The target was a heavy-metal chelation domain-containing protein from Propionimicrobium, possibly shown here as only one domain of it: MNRWYLYDELIAGIATDETVREYSVGPSWTYVRTESSIGLAMTQDRPTRPGVCEKSDLVGMPLGEAAELVKSWHSREAAFGMAAINAFYNSPAQSQEIAVGSRVETVADVDSFELYRPELAGKKVAVIGRFPGIEERLDNCELAVIERRPRRGDYPDSACEYLLPEADYVFATGSTFVNRTATRLLELGRNAKFVFVGPSTPLASCLFGHGVFGLCGFVSTDPKSTQLSMRGVGAAKRFGEATMINLRRKK
The starting binder was a 67-residue minibinder: SDLEKVKKYQEELKKALEKEDKDKEKIEKLQEKIGKIVENSEELQKLHTKFLKSISSDGYKIRSADD

Co-folded model of the target and the binder:
């Protein structure tokens, strides 16, 4: 099996003539802005492998070409590529198309963990990545927090191989798409209701064909406002004019 | 003045970004402090954007067709 199959499918679905109008690599967030949209991906650690892109300035790059960089082992190129993927799928136009005629429902403007909490009572729940206040927010279940840099009480990331096969629910940070662990984690959690959460998460319907139960991502309704927020101007609204969108299987 | 405050925070931000083992929390707090000062001043926003474009630290950058 091609280990890039999720990314190949995501990239193949990018049907647009749009190009990169602006991009940034910030300390926490990388973004790609097009004329109509802005996509986010969590900035990765310092690169240890050389880049594969020969261009010194990526402005003007076709969005589909930019998305291909998610496969780069240069961590900053990978984040740029994932932000380009999200600039396509997490646009108002694309996210609205998912809501029509599918076995997937849309729930906007609600915290993902609040949305799922009622159905988690008594369940085995694995959370991959640290979310603020997660122990208090998911206090009704058998919770395991798995983290690459674990704190007291966290499981190390190697625990995924043992805990995910037994989980009823898995909530994984969208940054697992950026570091490409998403594919293996989804395979390990195939018996669970698997949900990706965070601004790095692509709102792509094709993922529901690969065992995804839910996707929680951010859609900017004013890309330049989000861009200004990412530049550190306009701190009144984190991420600018944006909404949280939860997509999940009905029933 | 607000200009003097922004320039002081910009220098602190530059020093924080130059460290090999970056303190992400400190960096985000500095960006927030600058953001609050500049949010209602187009001139200070332009000055800060120009500053961000001029610094080089471990691949952090902005590139835009708009400029």
């Amino acid at each position: 099996m091609n280990r890039w199959y999720l990314y190949d499918e995501l990239i193949a679905g990018i049907a647009t003539d749009e190009t990169v109008r602006e991009y940034s690599v910030g300390p926490s967030w990388t973004y790609v802005r097009t004329e109509s949209s802005i996509g986010l991906a969590m900035t990765q650690d310092r690169p240890t492998r050389p880049g594969v892109c020969e261009k010194s300035d990526l402005v003007g790059m076709p969005l589909g070409e930019a998305a291909e960089l998610v496969k780069s082992w240069h961590s900053r190129e990978a984040a740029f590529g994932m932000a380009a993927i999200n600039a396509f799928y997490n646009s108002p136009a694309q996210s609205q198309e998912i809501a029509v005629g599918s076995r997937v429902e849309t729930v906007a403007d609600v915290d993902s963990f609040e949305l799922y909490r009622p159905e988690l009572a008594g369940k085995k729940v694995a959370v991959i990545g640290r979310f603020p206040g997660i122990e208090e927010r998911l206090d009704n279940c058998e919770l395991a927090v798995i983290e690459r840099r674990p704190r007291r009480g966290d499981y190390p990331d190697s625990a995924c191989e043992y805990l995910l096969p037994e989980a009823d629910y898995v909530f994984a940070t969208g940054s697992t798409f950026v570091n490409r662990t998403a594919t293996r984690l989804l395979e390990l959690g195939r018996n669970a209701k698997f949900v990706f959460v965070g601004p790095s998460t692509p709102l792509a319907s094709c993922l529901f064909g690969h065992g995804v139960f839910g996707l929680c991502g951010f859609v900017s309704t004013d890309p330049k406002s989000t861009q200004l927020s990412m530049r550190g101007v306009g701190a009144a609204k984190r991420f600018g004019e944006a909404t949280m969108i939860n997509l999940r299987r009905k029933k | 003045s607000d200009l003097e405050k922004v320039k002081k925070y910009q220098e602190e931000l530059k020093k924080a970004l130059e460290k090999e083992d970056k303190d992400k929390e400190k960096i985000e707090k500095l960006q927030e402090k600058i953001g609050k000062i500049v949010e209602n001043s187009e001139e200070l926003q332009k000055l800060h954007t120009k500053f961000l474009k001029s610094i080089s630290s471990d691949g952090y950058k902005i590139r835009s067709a708009d400029d």

The site on the target had three parts. An exposed strand, Arg21 to Val25, ran into a loop of Gly26, Pro27 and Ser28. Beside them lay Met230 to Gly234, with Arg231 prominent. Arg33, Arg46, Asp57, Arg76 and Lys224 added charge around the edges. The binder met this surface with three helices and a C-terminal strand. That strand, residues 61 to 64, paired with the target's strand through backbone hydrogen bonds, while binder Tyr60 lay over target Val25, Gly26 and Pro27. Helices 2 and 3 covered Pro27, Arg231 and Val233. Everything below, structures and outcomes alike, was computed by models, and no experiment has checked any of it. In each round, mutations were made to the best design so far, called the incumbent.

Owing to Gly35 to Asp and Glu39 to Lys, the complex was predicted to weaken. Both residues sat on binder helix 2. Gly35 had made a backbone-to-backbone hydrogen bond with target Gly232, and Glu39 had only grazed target Gly234, Ala235 and Ala236. The variant could not be placed reliably, so its new contacts are unknown. A likely reason is that any side chain at 35 crowds a spot where two glycines meet, though the change at 39 may have contributed. The incumbent stayed.

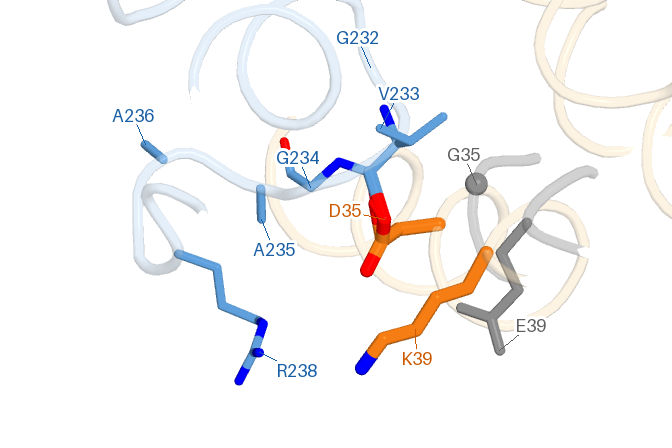
Gly35 to Asp and Glu39 to Lys near target Gly232, Val233 and Gly234, with the old side chains gray, the new ones orange and the target's residues blue. In every panel, a dashed line is a polar contact in that particular model; the description keeps to bonds found in a majority of the models.

Against the target, Glu28 to Lys and Asp66 to Glu made for a worse binder, by prediction. On helix 2, Glu28 had hydrogen-bonded to target Ser28 and packed against it. Asp66, in the C-terminal tail, had sat near target Glu22, a pairing of like charges. The first mutation reversed a charge and the second kept the charge on a longer side chain. No dependable pose came back for either, so the contacts do not say which one did the harm. The incumbent was kept.

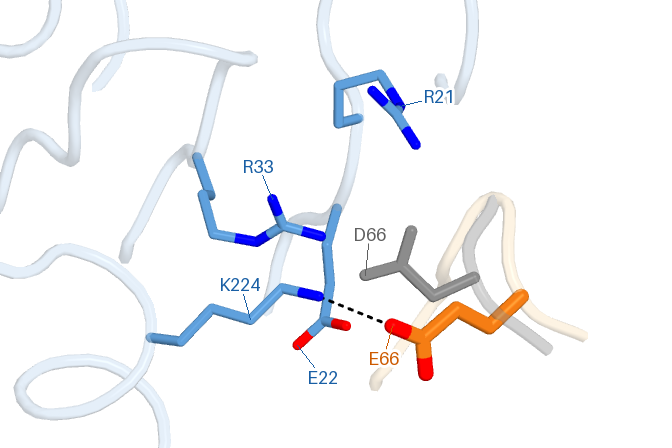
Asp66 to Glu near target Arg21, Glu22, Arg33 and Lys224.

The predicted binding outcome for Glu32 to Arg and Glu39 to Arg, with the incumbent as the point of comparison, was a wash. Both helix 2 residues had made only glancing contact, Glu32 with target Ala235 and Glu39 with Gly234 to Ala236. Arg32 settled on nothing in particular. Arg39 did pack against target Gly234 and Ala236, yet this brought no predicted gain, perhaps because such small, uncharged residues give an arginine's charge nothing to pair with. Neither mutation was carried forward.

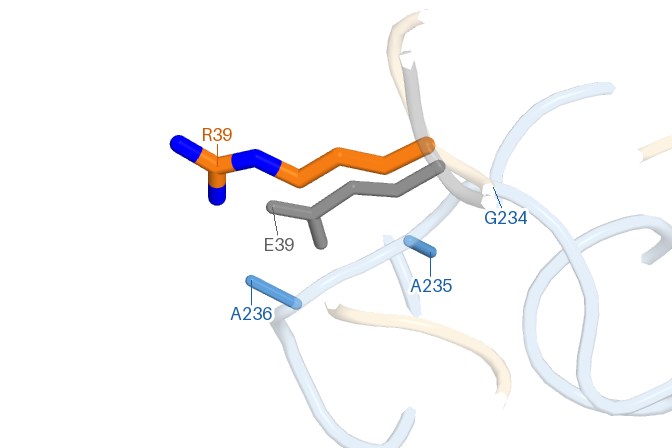
Glu39 to Arg beside target Gly234, Ala235 and Ala236.

Owing to Lys19 to Leu and Glu20 to Asp, the complex was predicted to stay about as strong as before. These residues lay in the loop between helices 1 and 2. Lys19 had no lasting contact with the target, and Glu20 only skimmed target Arg46. The new pose was uncertain, but with so little contact at stake, a flat result was unsurprising. Asp also kept the negative charge facing Arg46. The incumbent stood.

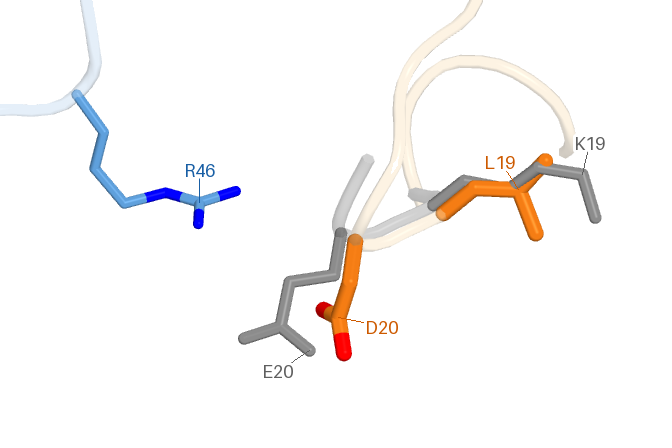
Lys19 to Leu and Glu20 to Asp, laid onto the earlier design's pose, near target Arg46.

Against the target, Leu17 to Ile and Lys61 to Leu made for an essentially unchanged binder, as modelled. Leu17, on helix 1, had packed on target Pro27, and Ile17 lost that contact. Lys61, at the start of the binder's strand, had packed on target Tyr23 while its backbone bonded to Ser24 and Val25. Leu61 kept the backbone bonds but not the Tyr23 packing, and nearby Tyr60 came away from target Val25. The surviving backbone pairing may be why these losses cost so little. The incumbent was retained.

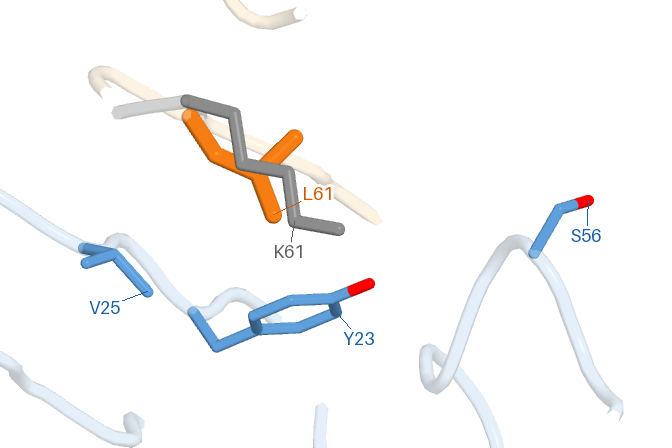
Lys61 to Leu near target Tyr23, Val25 and Ser56.

The predicted binding outcome for Glu20 to Asp and Lys61 to Tyr, with the incumbent as the point of comparison, was again a wash. Asp20 lost its predecessor's light touch on target Arg46. Tyr61 kept everything Lys61 had: packing on target Tyr23 and backbone bonds to Ser24 and Val25. Elsewhere, binder Gln31 picked up a hydrogen bond to target Ser28, without any visible benefit overall. An aromatic ring at 61 seemed to be accommodated rather than rewarded. The incumbent went on unaltered.

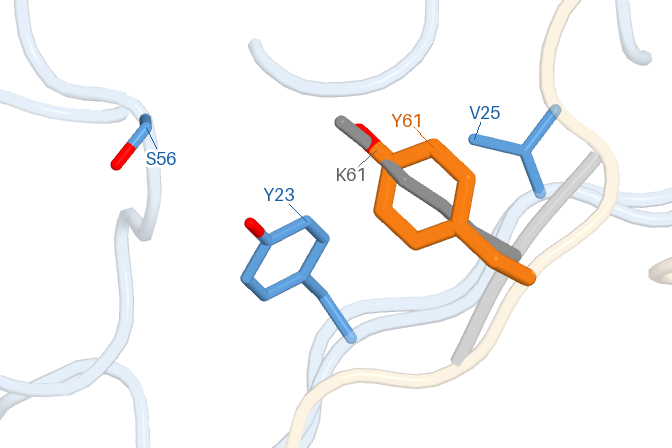
Lys61 to Tyr near target Tyr23, Val25 and Ser56.

Owing to Glu20 to Arg and Arg63 to Ala, the complex was predicted to hold at about the same strength. Arg63, in the middle of the binder's strand, had paired with target Tyr23 through its backbone and packed on Tyr23 and Asp57 with its side chain. Alanine gives up that long, positive side chain, and Arg20 brings a positive charge towards target Arg46. A loss might have been expected, but none was predicted, and with no trustworthy pose the contacts do not explain why. The incumbent held its place.

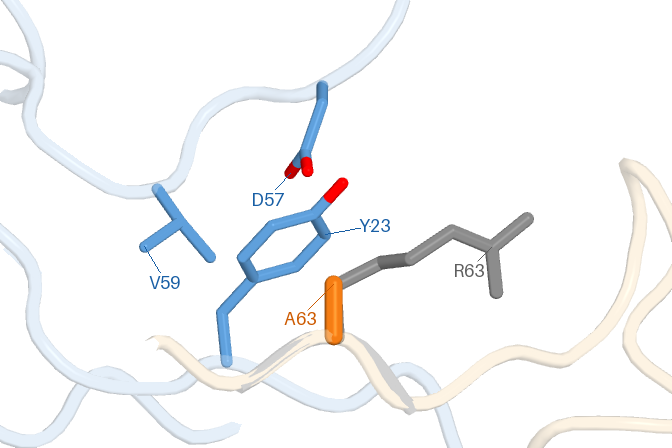
Arg63 to Ala near target Tyr23, Asp57 and Val59.

Against the target, Gly35 to Ser and Asp66 to Val made for a worse binder, by prediction. Gly35 still had its backbone bond to target Gly232, and Asp66 still lay near target Glu22. The variant's pose could not be trusted. Serine is small, so if position 35 was to blame, even a modest side chain may be too much there. Valine also removed the negative charge at 66, and the two effects cannot be separated. The incumbent stayed.

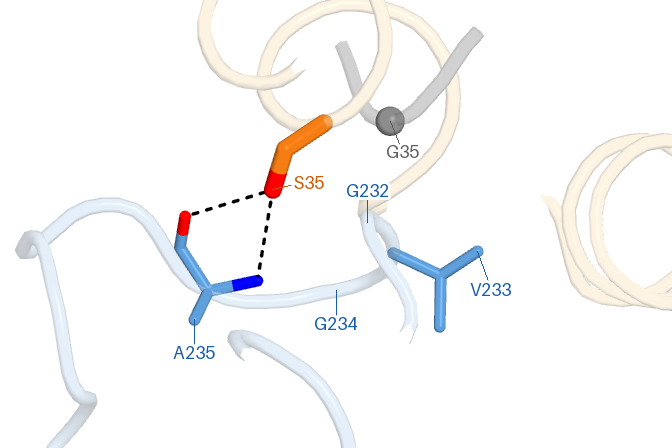
Gly35 to Ser near target Gly232, Val233, Gly234 and Ala235.

The predicted binding outcome for Glu32 to Arg and Tyr60 to Arg, with the incumbent as the point of comparison, was a loss. Glu32 had scarcely met the target. Tyr60, in the loop just before the binder's strand, had packed over target Val25, Gly26 and Pro27. Arginine there swaps an aromatic ring for a charged, flexible chain, which probably suits that largely nonpolar patch less well. The model gave no clear new pose, and neither mutation was kept.

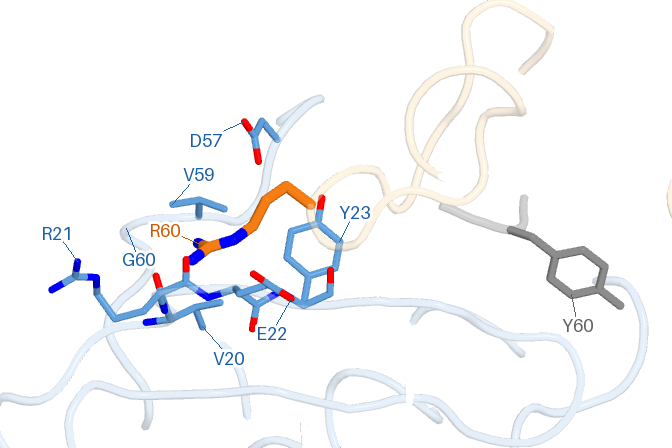
Tyr60 to Arg, laid onto the earlier design's pose, near target Glu22, Tyr23 and Asp57.

Owing to Gln31 to Tyr and Leu52 to Tyr, the complex was predicted to remain much as it was. Gln31, on helix 2, had packed on target Pro27, and Leu52, on helix 3, on target Arg231. The new contacts were not resolved. Tyrosine can in principle pack against both a proline and an arginine, which may be why nothing much changed. The incumbent carried on.

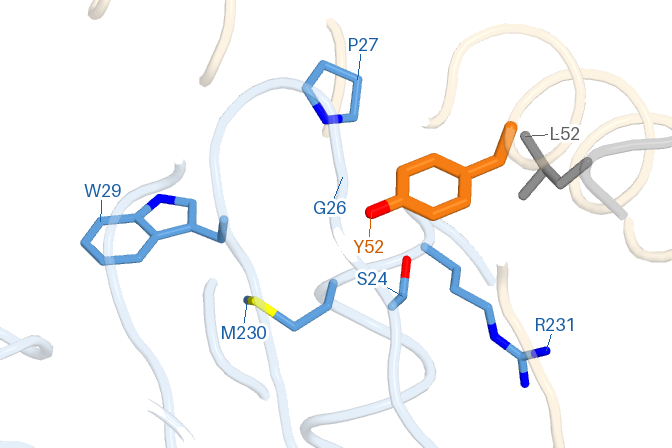
Leu52 to Tyr near target Pro27, Met230 and Arg231.

Against the target, Gly59 to Ala and Ile62 to Leu made for a far better binder, as predicted. Gly59, in the loop before the strand, had brushed target Val25 and Arg76; Ala59 brushed Val25, Gly26 and Pro27. Ile62 had packed on target Glu22, Ser24 and Arg231, and Leu62 kept Glu22 and Arg231 but gave up Ser24. Tyr60 also lost its packing on Val25 and Pro27. By these contacts the interface shrank, so they do not account for so large a gain. Both mutations were carried forward together, with the credit unassigned.

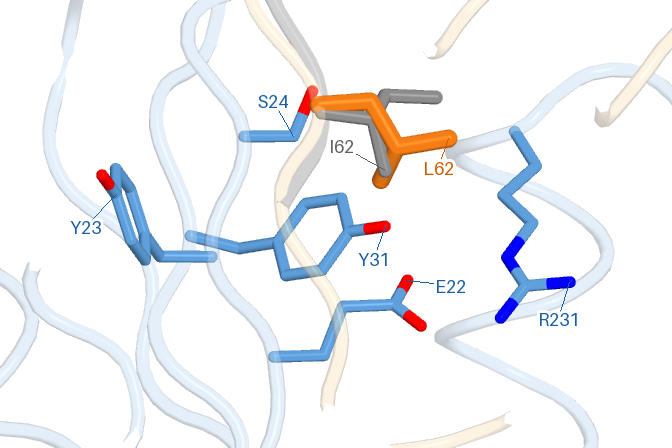
Ile62 to Leu near target Glu22, Ser24 and Arg231.

The predicted binding outcome for Asp58 to Trp and Ser64 to Leu, with the incumbent as the point of comparison, was a heavy loss. Asp58 had used its backbone to hydrogen-bond target Arg76. Ser64, on the binder's strand, had hydrogen-bonded to target Glu22 and packed on it. Leucine cannot offer Glu22 a side-chain hydrogen bond, and tryptophan is far bulkier than aspartate; either could have hurt. No reliable pose was available to decide between them. The incumbent was left as it was.

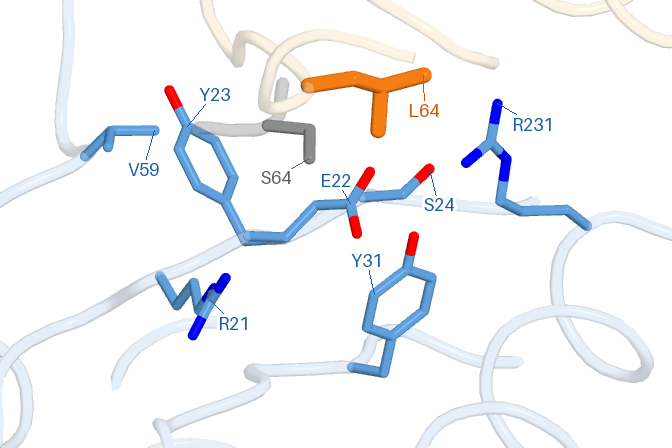
Ser64 to Leu near target Glu22, Tyr23 and Arg231.

Owing to His48 to Phe and Lys61 to Glu, the complex was predicted to strengthen. Glu61 kept the packing on target Tyr23 and Val25 and the backbone bonds to Ser24 and Val25, and added a hydrogen bond to Tyr23. Phe48, on helix 3, gave up His48's packing on target Val233 for a light touch on Arg231 and Val233. Glu28 now packed on Pro27, and Gln31 hydrogen-bonded to Arg231's backbone, while Glu20's salt bridge with Arg46 and Leu62's packing on Arg231 disappeared. The new bond to Tyr23 is a plausible contributor, but the pair was not separated. Both mutations joined the incumbent.

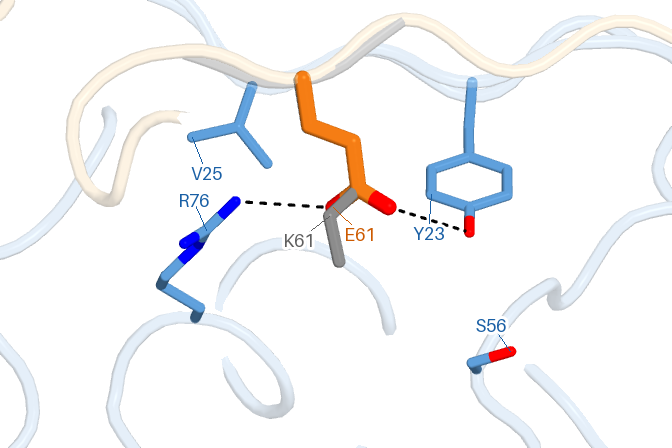
Lys61 to Glu near target Tyr23, Val25, Ser56 and Arg76.

Against the target, Gln31 to Met and Ser41 to Asn made for a better binder, by prediction. Gln31's side chain had bonded to the backbone of target Arg231; Met31 gave that up and packed on Pro27 and Arg231 instead. Position 41 had no steady contact with the target before or after. Phe48 now packed on Arg231, and Tyr60 regained Val25. A flexible, nonpolar side chain probably suits the space between Pro27 and Arg231, although Asn41 was never tested apart. Both were carried forward.

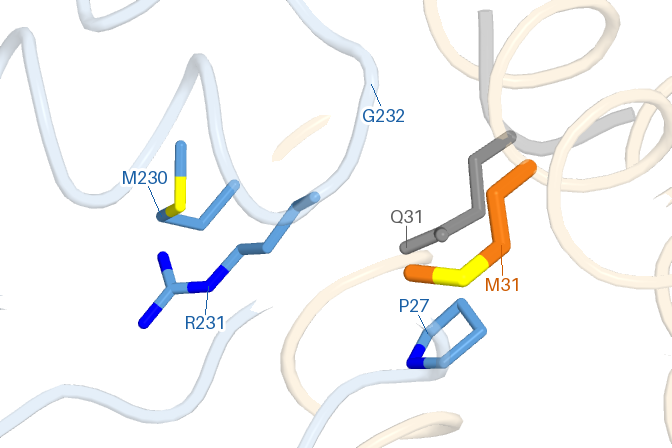
Gln31 to Met near target Pro27, Met230, Arg231 and Gly232.

The predicted binding outcome for Ser57 to Thr and Tyr60 to Trp, with the incumbent as the point of comparison, was a severe loss. Ser57 had no steady contact, while Tyr60 packed on target Val25 and Gly26. Tryptophan stays aromatic but is larger, and may not fit where tyrosine did. The pose was unreliable and threonine came along too, so that remains an inference. The incumbent was not changed.

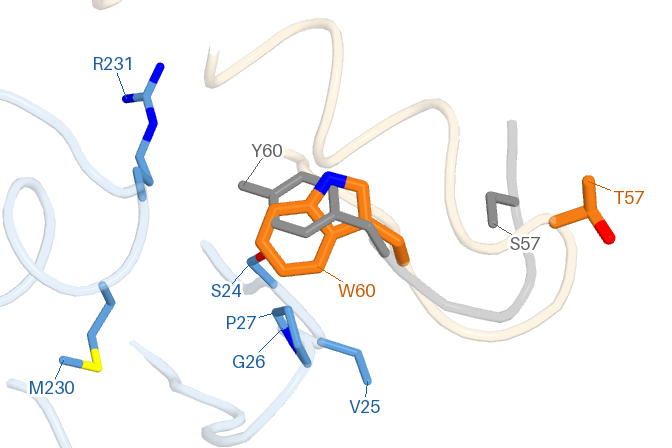
Ser57 to Thr and Tyr60 to Trp near target Val25, Gly26, Pro27 and Arg231.

The overall best was therefore the design carrying Gln31 to Met, Ser41 to Asn, His48 to Phe, Gly59 to Ala, Lys61 to Glu and Ile62 to Leu, predicted to be far better than the start: SDLEKVKKYQEELKKALEKEDKDKEKIEKLMEKIGKIVENNEELQKLFTKFLKSISSDAYELRSADD

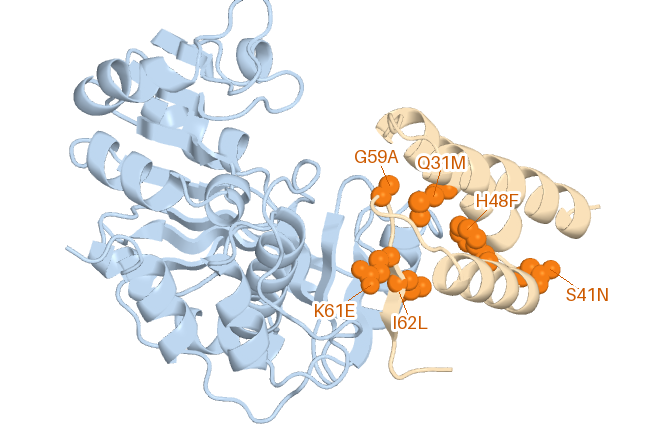
The whole final complex, with the target pale blue, the binder pale orange and the side chains that differ from the start shown as orange spheres.

What the predictions favored was a binder strand paired with target Arg21 to Val25 and a mostly nonpolar helical face over Pro27 and Arg231. On the strand, position 61 accepted several side chains, but Glu, which can hydrogen-bond Tyr23, was in the better design. Leu at 62 and Ala at 59 arrived together with the largest gain and are best kept together. Ser64, bonded to Glu22, and Asp58 are worth leaving alone, since replacing both was very costly. Tyr60 looked best as it was: designs with Arg or Trp there fared worse, each with a second mutation present.

On the helices, Met31, Phe48 and Leu52 gave Arg231 nonpolar surface to lie against, and Met31 also covered Pro27. Tyrosines at 31 and 52 together were neutral in an earlier background. Gly35 is best left without a side chain, as both replacements came with losses, though never alone. Asp66 also merits keeping: in the final model it formed salt bridges with Arg33 and Lys224 despite lying near Glu22, and both rounds that changed it went badly. Changes at 19 and 20 mattered little, so effort is better spent on the strand, Tyr60 and the contacts around Arg231.